User: The target is a thioredoxin-like fold domain-containing protein from Burkholderiales.

Target sequence: MTTATATPSESRPKASALPLPSSLKAAATSAASRGQPLVVMTTLDGCPYCEVVRNNYLLPMLKSGEIEAVQIDVLDKRRNLQDFEGELVSPADQARAWKARFTPTVLFFDARGRELAERLVGMALPDFYGAYLDARLREARAKLR

Starting binder sequence: MTEVERYLRRARRLVRRNPGSDRAAREAFVLMLEAAQEADDEGDEELADELLAEIKRHVAEHGLDDPPIEHYLKQLEQRFKDSRNQ

Predicted structure:
Amino acid sequence: MTTATATPSESRPKASALPLPSSLKAAATSAASRGQPLVVMTTLDGCPYCEVVRNNYLLPMLKSGEIEAVQIDVLDKRRNLQDFEGELVSPADQARAWKARFTPTVLFFDARGRELAERLVGMALPDFYGAYLDARLREARAKLR
Amino acid sequence: MTEVERYLRRARRLVRRNPGSDRAAREAFVLMLEAAQEADDEGDEELADELLAEIKRHVAEHGLDDPPIEHYLKQLEQRFKDSRNQ
């Protein structure tokens, strides 16, 4: 008799996850009220470089209050997410609309859904990632002033 | 100019301005991935395949044969396969 325990689990946050947004506009509006961009990380379960970016950079900065950050799973078709226009989309459809399907991709938004700095795609340069992230955050914050 | 052309121009400039730089070669690799993905998103399979081959030559020329590079090459190849099975 075969073991029936291989059922794929639903995508959901783990203990080390960034918040899952219900509304991008609401999250970005809250971030902007504090002079911060909304930082969005695209992610997939089992993506080791997603774990590096999340655990070594974004999650510590979120916990310290340095950034406002959320994540979306690029294959998640089951959850509803309000986009910047107020329409309900899946996280998967949102990632596709952004053409942000390499994971991790880190994006920087204002409350209107405009990108405030060049997105960070992938993790091919791990030694420089922190410096790139810091520069993008400075650029995004300056545009929010 | 197309998004593909913008990515490639940036990639080539990085390598030309920084000969022998591992960092520049890796930054160029990421831009070339974006170019190849853009070509595939546009449905231009011939250009996408040409760009994948160019990426592989770039990897070989600069000795970029470590796990992060292999990971993103495999991801790109899988995305080409998935888009063409639609």
């Amino acid at each position: 008799m075969t073991t029936a325990t291989a059922t794929p689990s639903e995508s959901r946050p783990k203990a080390s996850a960034l918040p899952l947004p219900s509304s991008l506009k609401a999250a970005a509006t809250s971030a902007a009220s504090r002079g911060q961009p909304l930082v969005v990380m695209t992610t997939l379960d089992g993506c080791p470089y997603c774990e590096v970016v999340r655990n070594n950079y974004l999650l510590p900065m979120l916990k310290s209050g340095e950034i406002e950050a959320v994540q979306i799973d690029v294959l998640d078709k089951r959850r509803n997410l309000q986009d910047f226009e107020g329409e309900l989309v899946s996280p998967a459809d949102q990632a596709r609309a952004w053409k942000a399907r390499f994971t991790p991709t880190v994006l920087f938004f204002d409350a209107r859904g405009r990108e405030l700095a060049e997105r960070l795609v992938g993790m091919a340069l791990p030694d420089f990632y922190g410096a790139y992230l810091d520069a993008r955050l400075r650029e995004a914050r300056a545009k929010l002033r | 100019m197309t998004e593909v052309e913008r990515y490639l121009r940036r990639a080539r400039r990085l390598v030309r301005r920084n000969p022998g730089s591992d960092r520049a070669a890796r930054e160029a690799f990421v831009l070339m991935l974006e170019a190849a993905q853009e070509a595939d998103d546009e449905g231009d399979e011939e250009l996408a395949d040409e760009l994948l081959a160019e990426i592989k030559r770039h990897v070989a020329e600069h000795g970029l044969d470590d796990p992060p590079i292999e990971h993103y090459l495999k991801q790109l190849e899988q995305r080409f396969k998935d888009s063409r099975n639609q």

Advisor: The structures and binding outcomes that follow are all computer predictions, not measurements.

User: H71, on the binder's helix 4, rests against target Y49. Can you tell me whether H71Y is predicted to weaken binding?

Advisor: Not weaker; far stronger, in fact, so this variant becomes the current lead. Y71 keeps the contact with Y49 and also reaches target P48. The larger ring probably covers more of this helical patch, and aromatic rings stack well against proline.

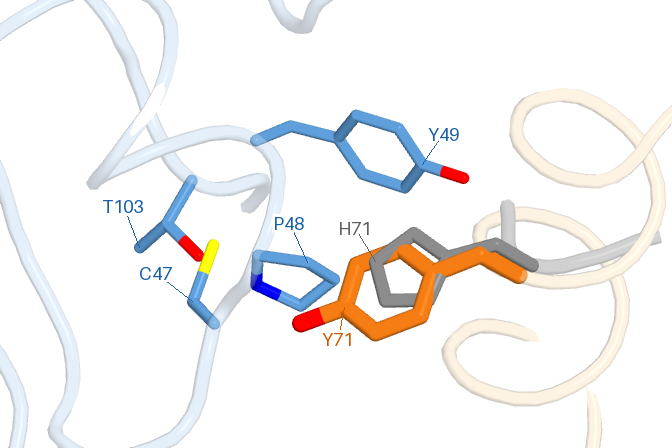
H71Y beside target C47, P48, Y49 and T103, with the old side chain gray, the new one orange and target residues blue. Each close-up shows one of several predicted models, with close polar atoms joined by dashes; only those that persist from model to model count as bonds in the text.

User: On binder helix 2, R23 lies against target L125, F128 and Y132, and Q37 against target R101 and F102. Would R23E with Q37A be expected to bind less well than the current lead?

Advisor: No, it would be expected to bind better, and both swaps carry forward. E23 still meets L125 and F128 and hydrogen-bonds to Y132, while A37 keeps both of glutamine's partners. Alanine may fit more easily there and steady the helix, but this variant alone cannot separate the two swaps.

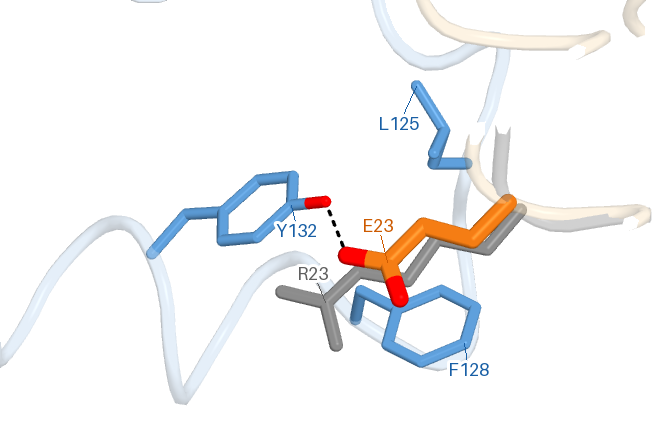
R23E with target L125, F128 and Y132.

User: R26, also on helix 2, hydrogen-bonds to the backbone of target A124 and leans on L125. Does R26M bind less well in the model?

Advisor: Yes, less well, so R26 stays. Methionine touches A124 and L125 but cannot donate that hydrogen bond. Binder P68 gains contact with A124, while binder F29 loses it and binder Y72 no longer nestles against target M123. Arginine probably anchors this loop in a way that nonpolar contact cannot replace.

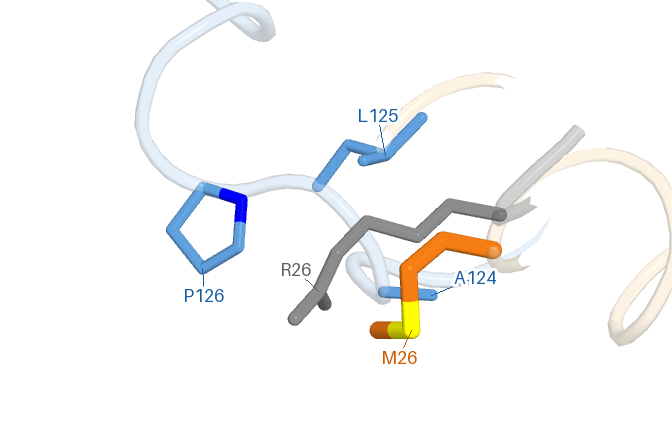
R26M with target A124, L125 and P126.

User: In the current lead, Y71 covers target C47, P48 and Y49. Is Y71I predicted to make a weaker binder?

Advisor: Yes, a far weaker one. Isoleucine reaches only P48, and binder Q75 loses touch with target F102. Being hydrophobic is apparently not enough, since a short, branched side chain cannot span the patch as a broad ring does.

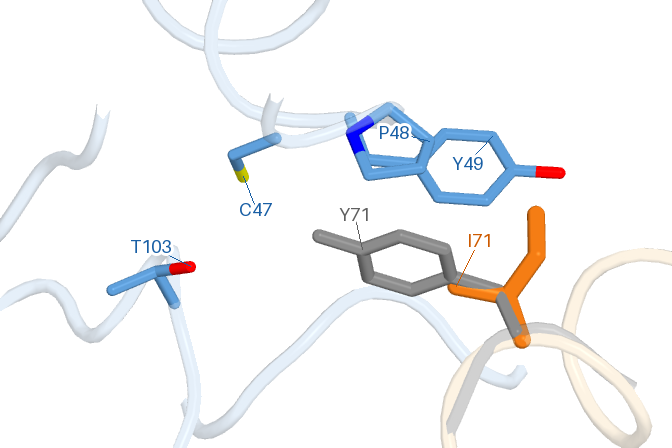
Y71I with target C47, P48, Y49 and T103.

User: R10, on binder helix 1, forms a salt bridge with target E118, and P68, on helix 4, sits against target Y49. Would R10S with P68N bind less well in the predictions?

Advisor: Yes, much less well. S10 has no lasting contact with the target. N68 stays against Y49 and adds hydrogen bonds to it and to the backbone of target M123 and A124, while binder F29 leaves A124. Losing the salt bridge or proline's rigidity may outweigh the new bonds, though neither swap can be blamed alone.

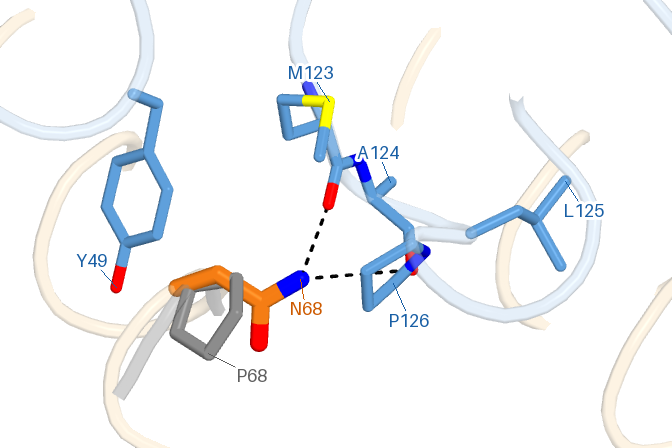
P68N with target Y49, M123, A124, L125 and P126.

User: On helix 2, E34 pairs with target R101 and touches F102, while E38 forms salt bridges with target K99 and R101. Does the model have E34D with E38Y binding less well?

Advisor: Yes, far less well. The shorter D34 only grazes R101, F102 and V121, and Y38 lies against R101 with no charge to offer. The salt bridges from both positions vanish, which suggests that this positively charged loop favors acids long enough to reach it. Each swap's share is unknown.

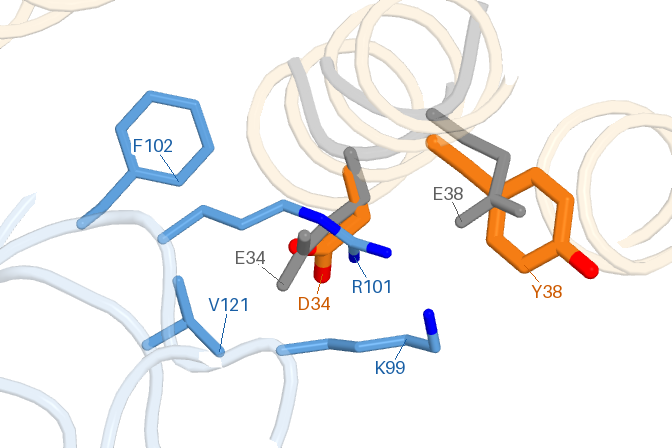
E34D and E38Y with target K99, R101, F102 and V121.

User: Back to Y71, which spans target C47, P48 and Y49. Is Y71Q expected to weaken binding?

Advisor: Yes, it is expected to be far weaker. Like isoleucine, glutamine keeps only P48. Binder Y72 also loses target Y49, and binder F29 loses target A124. With a polar and an aliphatic replacement faring alike, the missing ring is the likely cause.

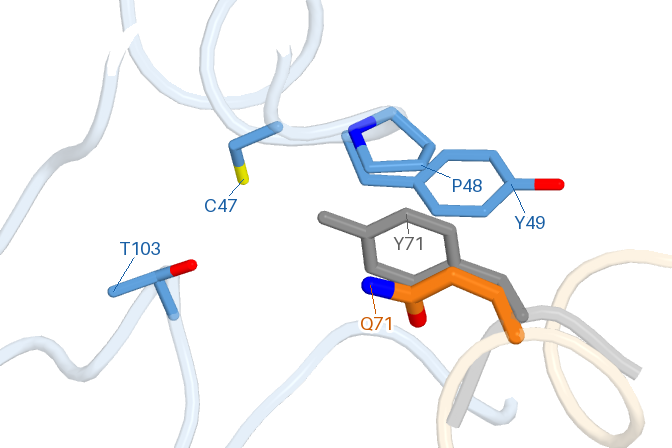
Y71Q with target C47, P48, Y49 and T103.

User: E23 touches target L125 and F128 and hydrogen-bonds to Y132. Would going back with E23R lower the predicted binding?

Advisor: No, it would bind about as well, and the current lead stays. R23 touches only F128, so neither the negative charge nor this hydrogen bond seems essential. Because this variant retains A37, it also points to Q37A as the likelier source of that pair's gain.

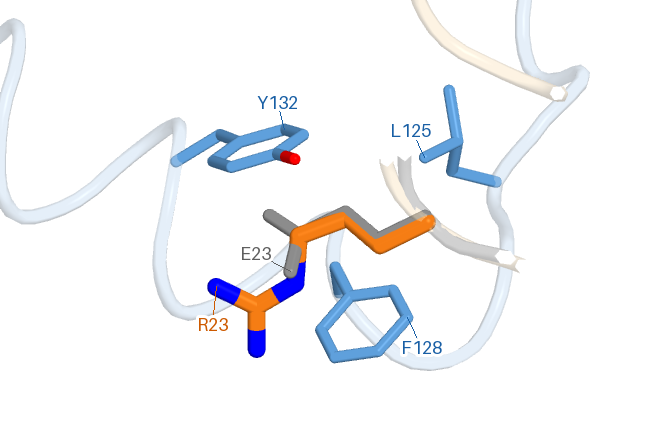
E23R with target L125, F128 and Y132.

User: E27, on helix 2, touches target L125 and hydrogen-bonds to Y132, and L76, on helix 4, meets target F102. Does E27Q with L76A bind less well in the model?

Advisor: No, about as well, and neither swap is kept. Q27 makes the same contacts, A76 still reaches F102, and binder Y72 gains a side contact with target T103. An amide can apparently stand in for the acid, and leucine's bulk looks dispensable, unless the two effects cancel.

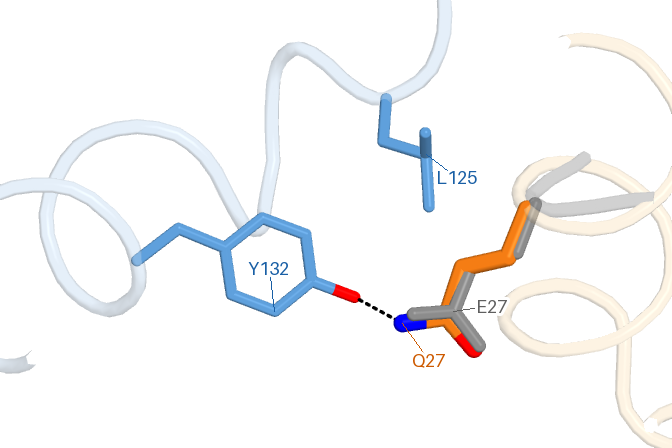
E27Q with target L125 and Y132.

User: Is E23V, replacing the glutamate beside target L125, F128 and Y132, predicted to give a weaker binder?

Advisor: Not weaker, just about equivalent, so E23 remains. Valine touches L125 and F128 without the hydrogen bond, while binder E27 slips off L125 and binder F29 off target A124. A nonpolar side chain seems acceptable beside these hydrophobic residues but brings no advantage.

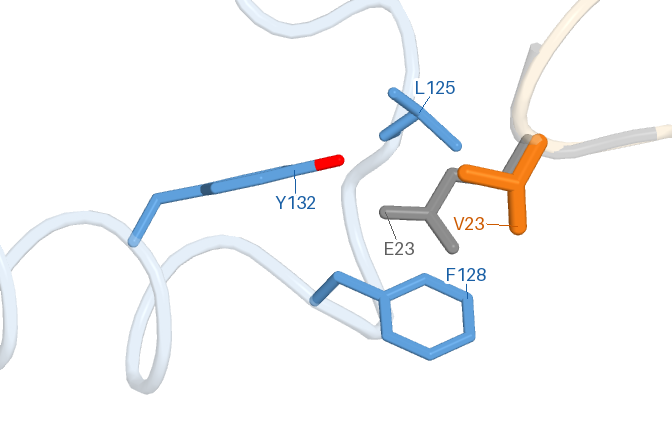
E23V with target L125, F128 and Y132.

User: E23 has those same partners, and P67, on helix 4, only brushes target Y49. Would E23D with P67R be expected to bind less well?

Advisor: Yes, less well. D23 keeps L125 and F128 but not the bond to Y132, R67 still only skims Y49, and binder Y71 loses target C47. Valine and arginine manage without that bond, so its loss is a poor explanation, and this pair does not show which swap is responsible.

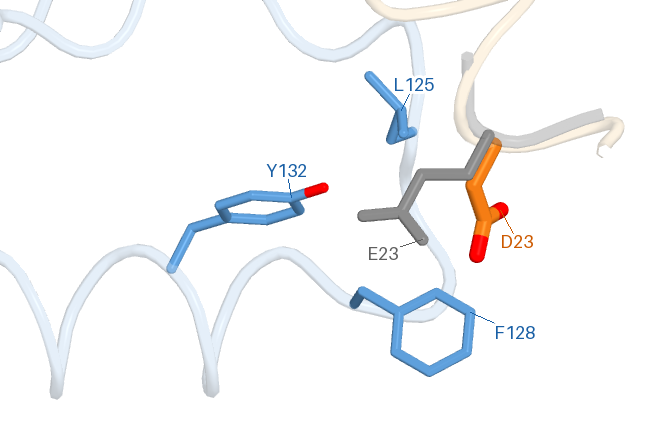
E23D with target L125, F128 and Y132.

User: L33, on helix 2, rests on target F102, and E38 pairs with target K99 and R101. Does L33F with E38Q bind less well in the predictions?

Advisor: Yes, far less well, and the binder shifts on the target. F33 touches R101 and F102, while Q38 has a hydrogen bond to R101 in place of the salt bridges. Binder F29 and V30 move onto F102 and E34 bonds to its backbone, but R10 loses target E118, and E23 loses target F128 and Y132. Added bulk and lost charge could both contribute.

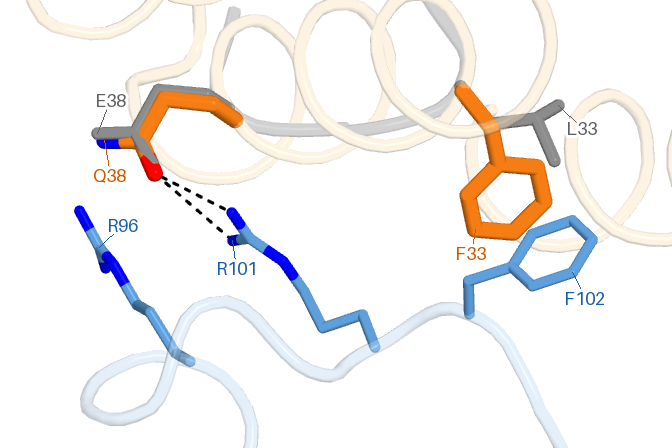
E38Q and L33F with target R96, R101 and F102, the old binder overlaid on the new pose.

User: What about L33Y alone, replacing the leucine against target F102? Is that predicted to be a weaker binder?

Advisor: Yes, a weaker one, and again the binder moves. Y33 and binder F29 touch F102, and binder E3 and Y7 pick up target K99, but R10 and E23 lose the same partners as before. Both variants with a ring at 33 shift, suggesting that it is too bulky to let the helix sit as it did.

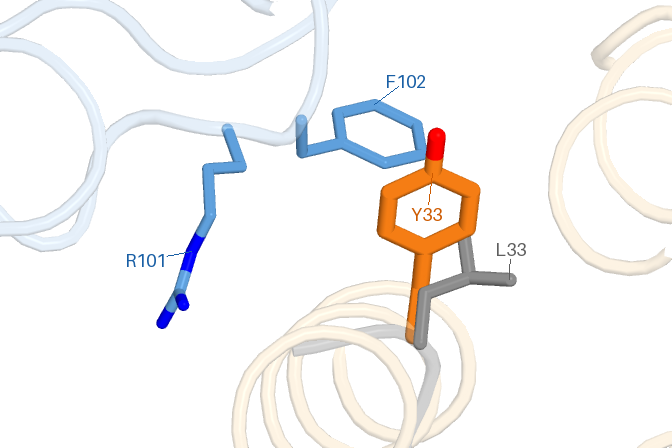
L33Y with target R101 and F102, the old binder overlaid on the new pose.

User: Would E23D on its own, shortening the side chain that meets target L125, F128 and Y132, reduce the modelled binding?

Advisor: Yes, it would bind less well, so the earlier drop need not involve P67R. D23 keeps L125 and F128 and loses the bond to Y132, and binder F29 leaves target A124. Valine loses these too at no clear cost, so the contacts do not explain the result. Aspartate may hold its charge too close to the hydrophobic patch.

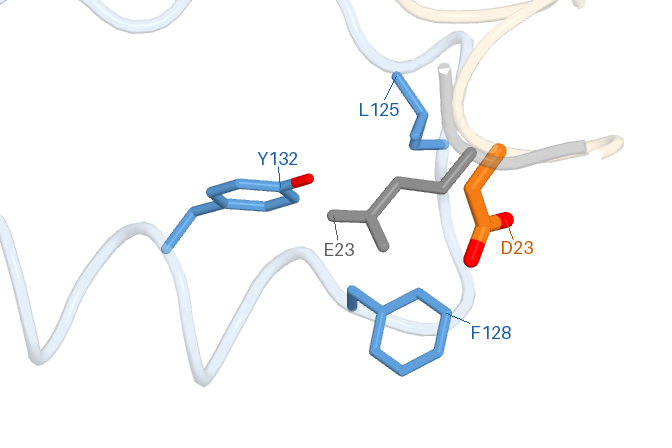
E23D with target L125, F128 and Y132.

User: Y71F removes the hydroxyl from the ring lying over target C47, P48 and Y49. Does it bind less well in the model?

Advisor: No, about as well, and Y71 stays. F71 keeps all three contacts, and binder Y72 settles against target T103. Alongside the histidine, isoleucine and glutamine results, this suggests that the six-membered ring matters and the hydroxyl adds little.

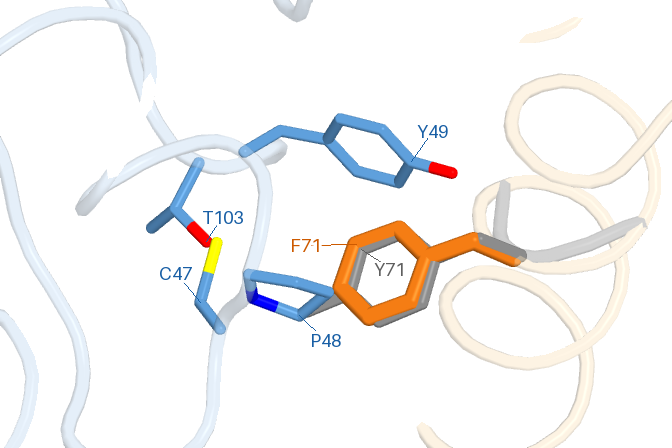
Y71F with target C47, P48, Y49 and T103.

User: L33 touches target F102. Y72, on helix 4, contacts target Y49, F102, G122 and M123 and hydrogen-bonds to the backbone of T103 and M123. Is L33I with Y72M predicted to weaken binding?

Advisor: Not weaker, just about equivalent, and the current lead stands. I33 keeps F102, while M72 lies against target V121 and G122 without the hydrogen bonds. Binder R26 and I69 gain nonpolar contact with target A124 as F29 loses it, and E23 leaves target F128. The new packing may offset the lost bonds, though the swaps could also be masking each other.

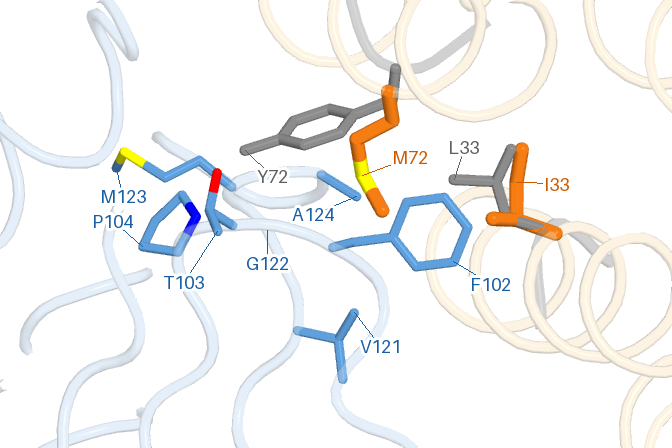
Y72M and L33I with target F102, T103, P104, V121, G122, M123 and A124.

User: Which design comes out best overall, and what does this target want from a binder?

Advisor: The best carries H71Y, R23E and Q37A. It is predicted to bind far better than the start, with a confidently modelled interface.

Final binder sequence: MTEVERYLRRARRLVRRNPGSDEAAREAFVLMLEAAAEADDEGDEELADELLAEIKRHVAEHGLDDPPIEYYLKQLEQRFKDSRNQ

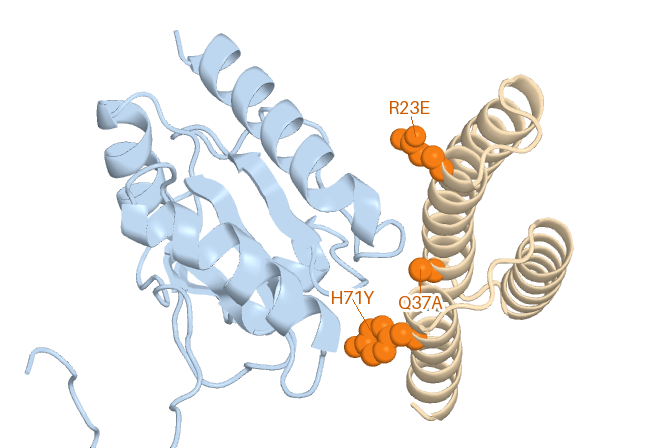
The whole final complex, with the target pale blue, the binder pale orange and side chains that differ from the start as orange spheres.

Most clearly, the predictions favor tyrosine or phenylalanine at binder position 71, over target C47, P48 and Y49, and arginine at 26, bonding to the backbone of target A124. Near target F102, they favor an aliphatic residue at 33 and probably a small one at 37. They also favor keeping E34 and E38 facing the target's K99 and R101 loop, R10 opposite target E118, and P68 against target Y49, although that evidence comes from paired swaps.

Position 23 accepts glutamate, arginine or valine, and Q27, M72 and A76 are tolerated in the combinations tried. The predictions argue against losing the ring at 71, putting a ring at 33, methionine at 26 or aspartate at 23, and stripping the salt bridges from the target's basic loop.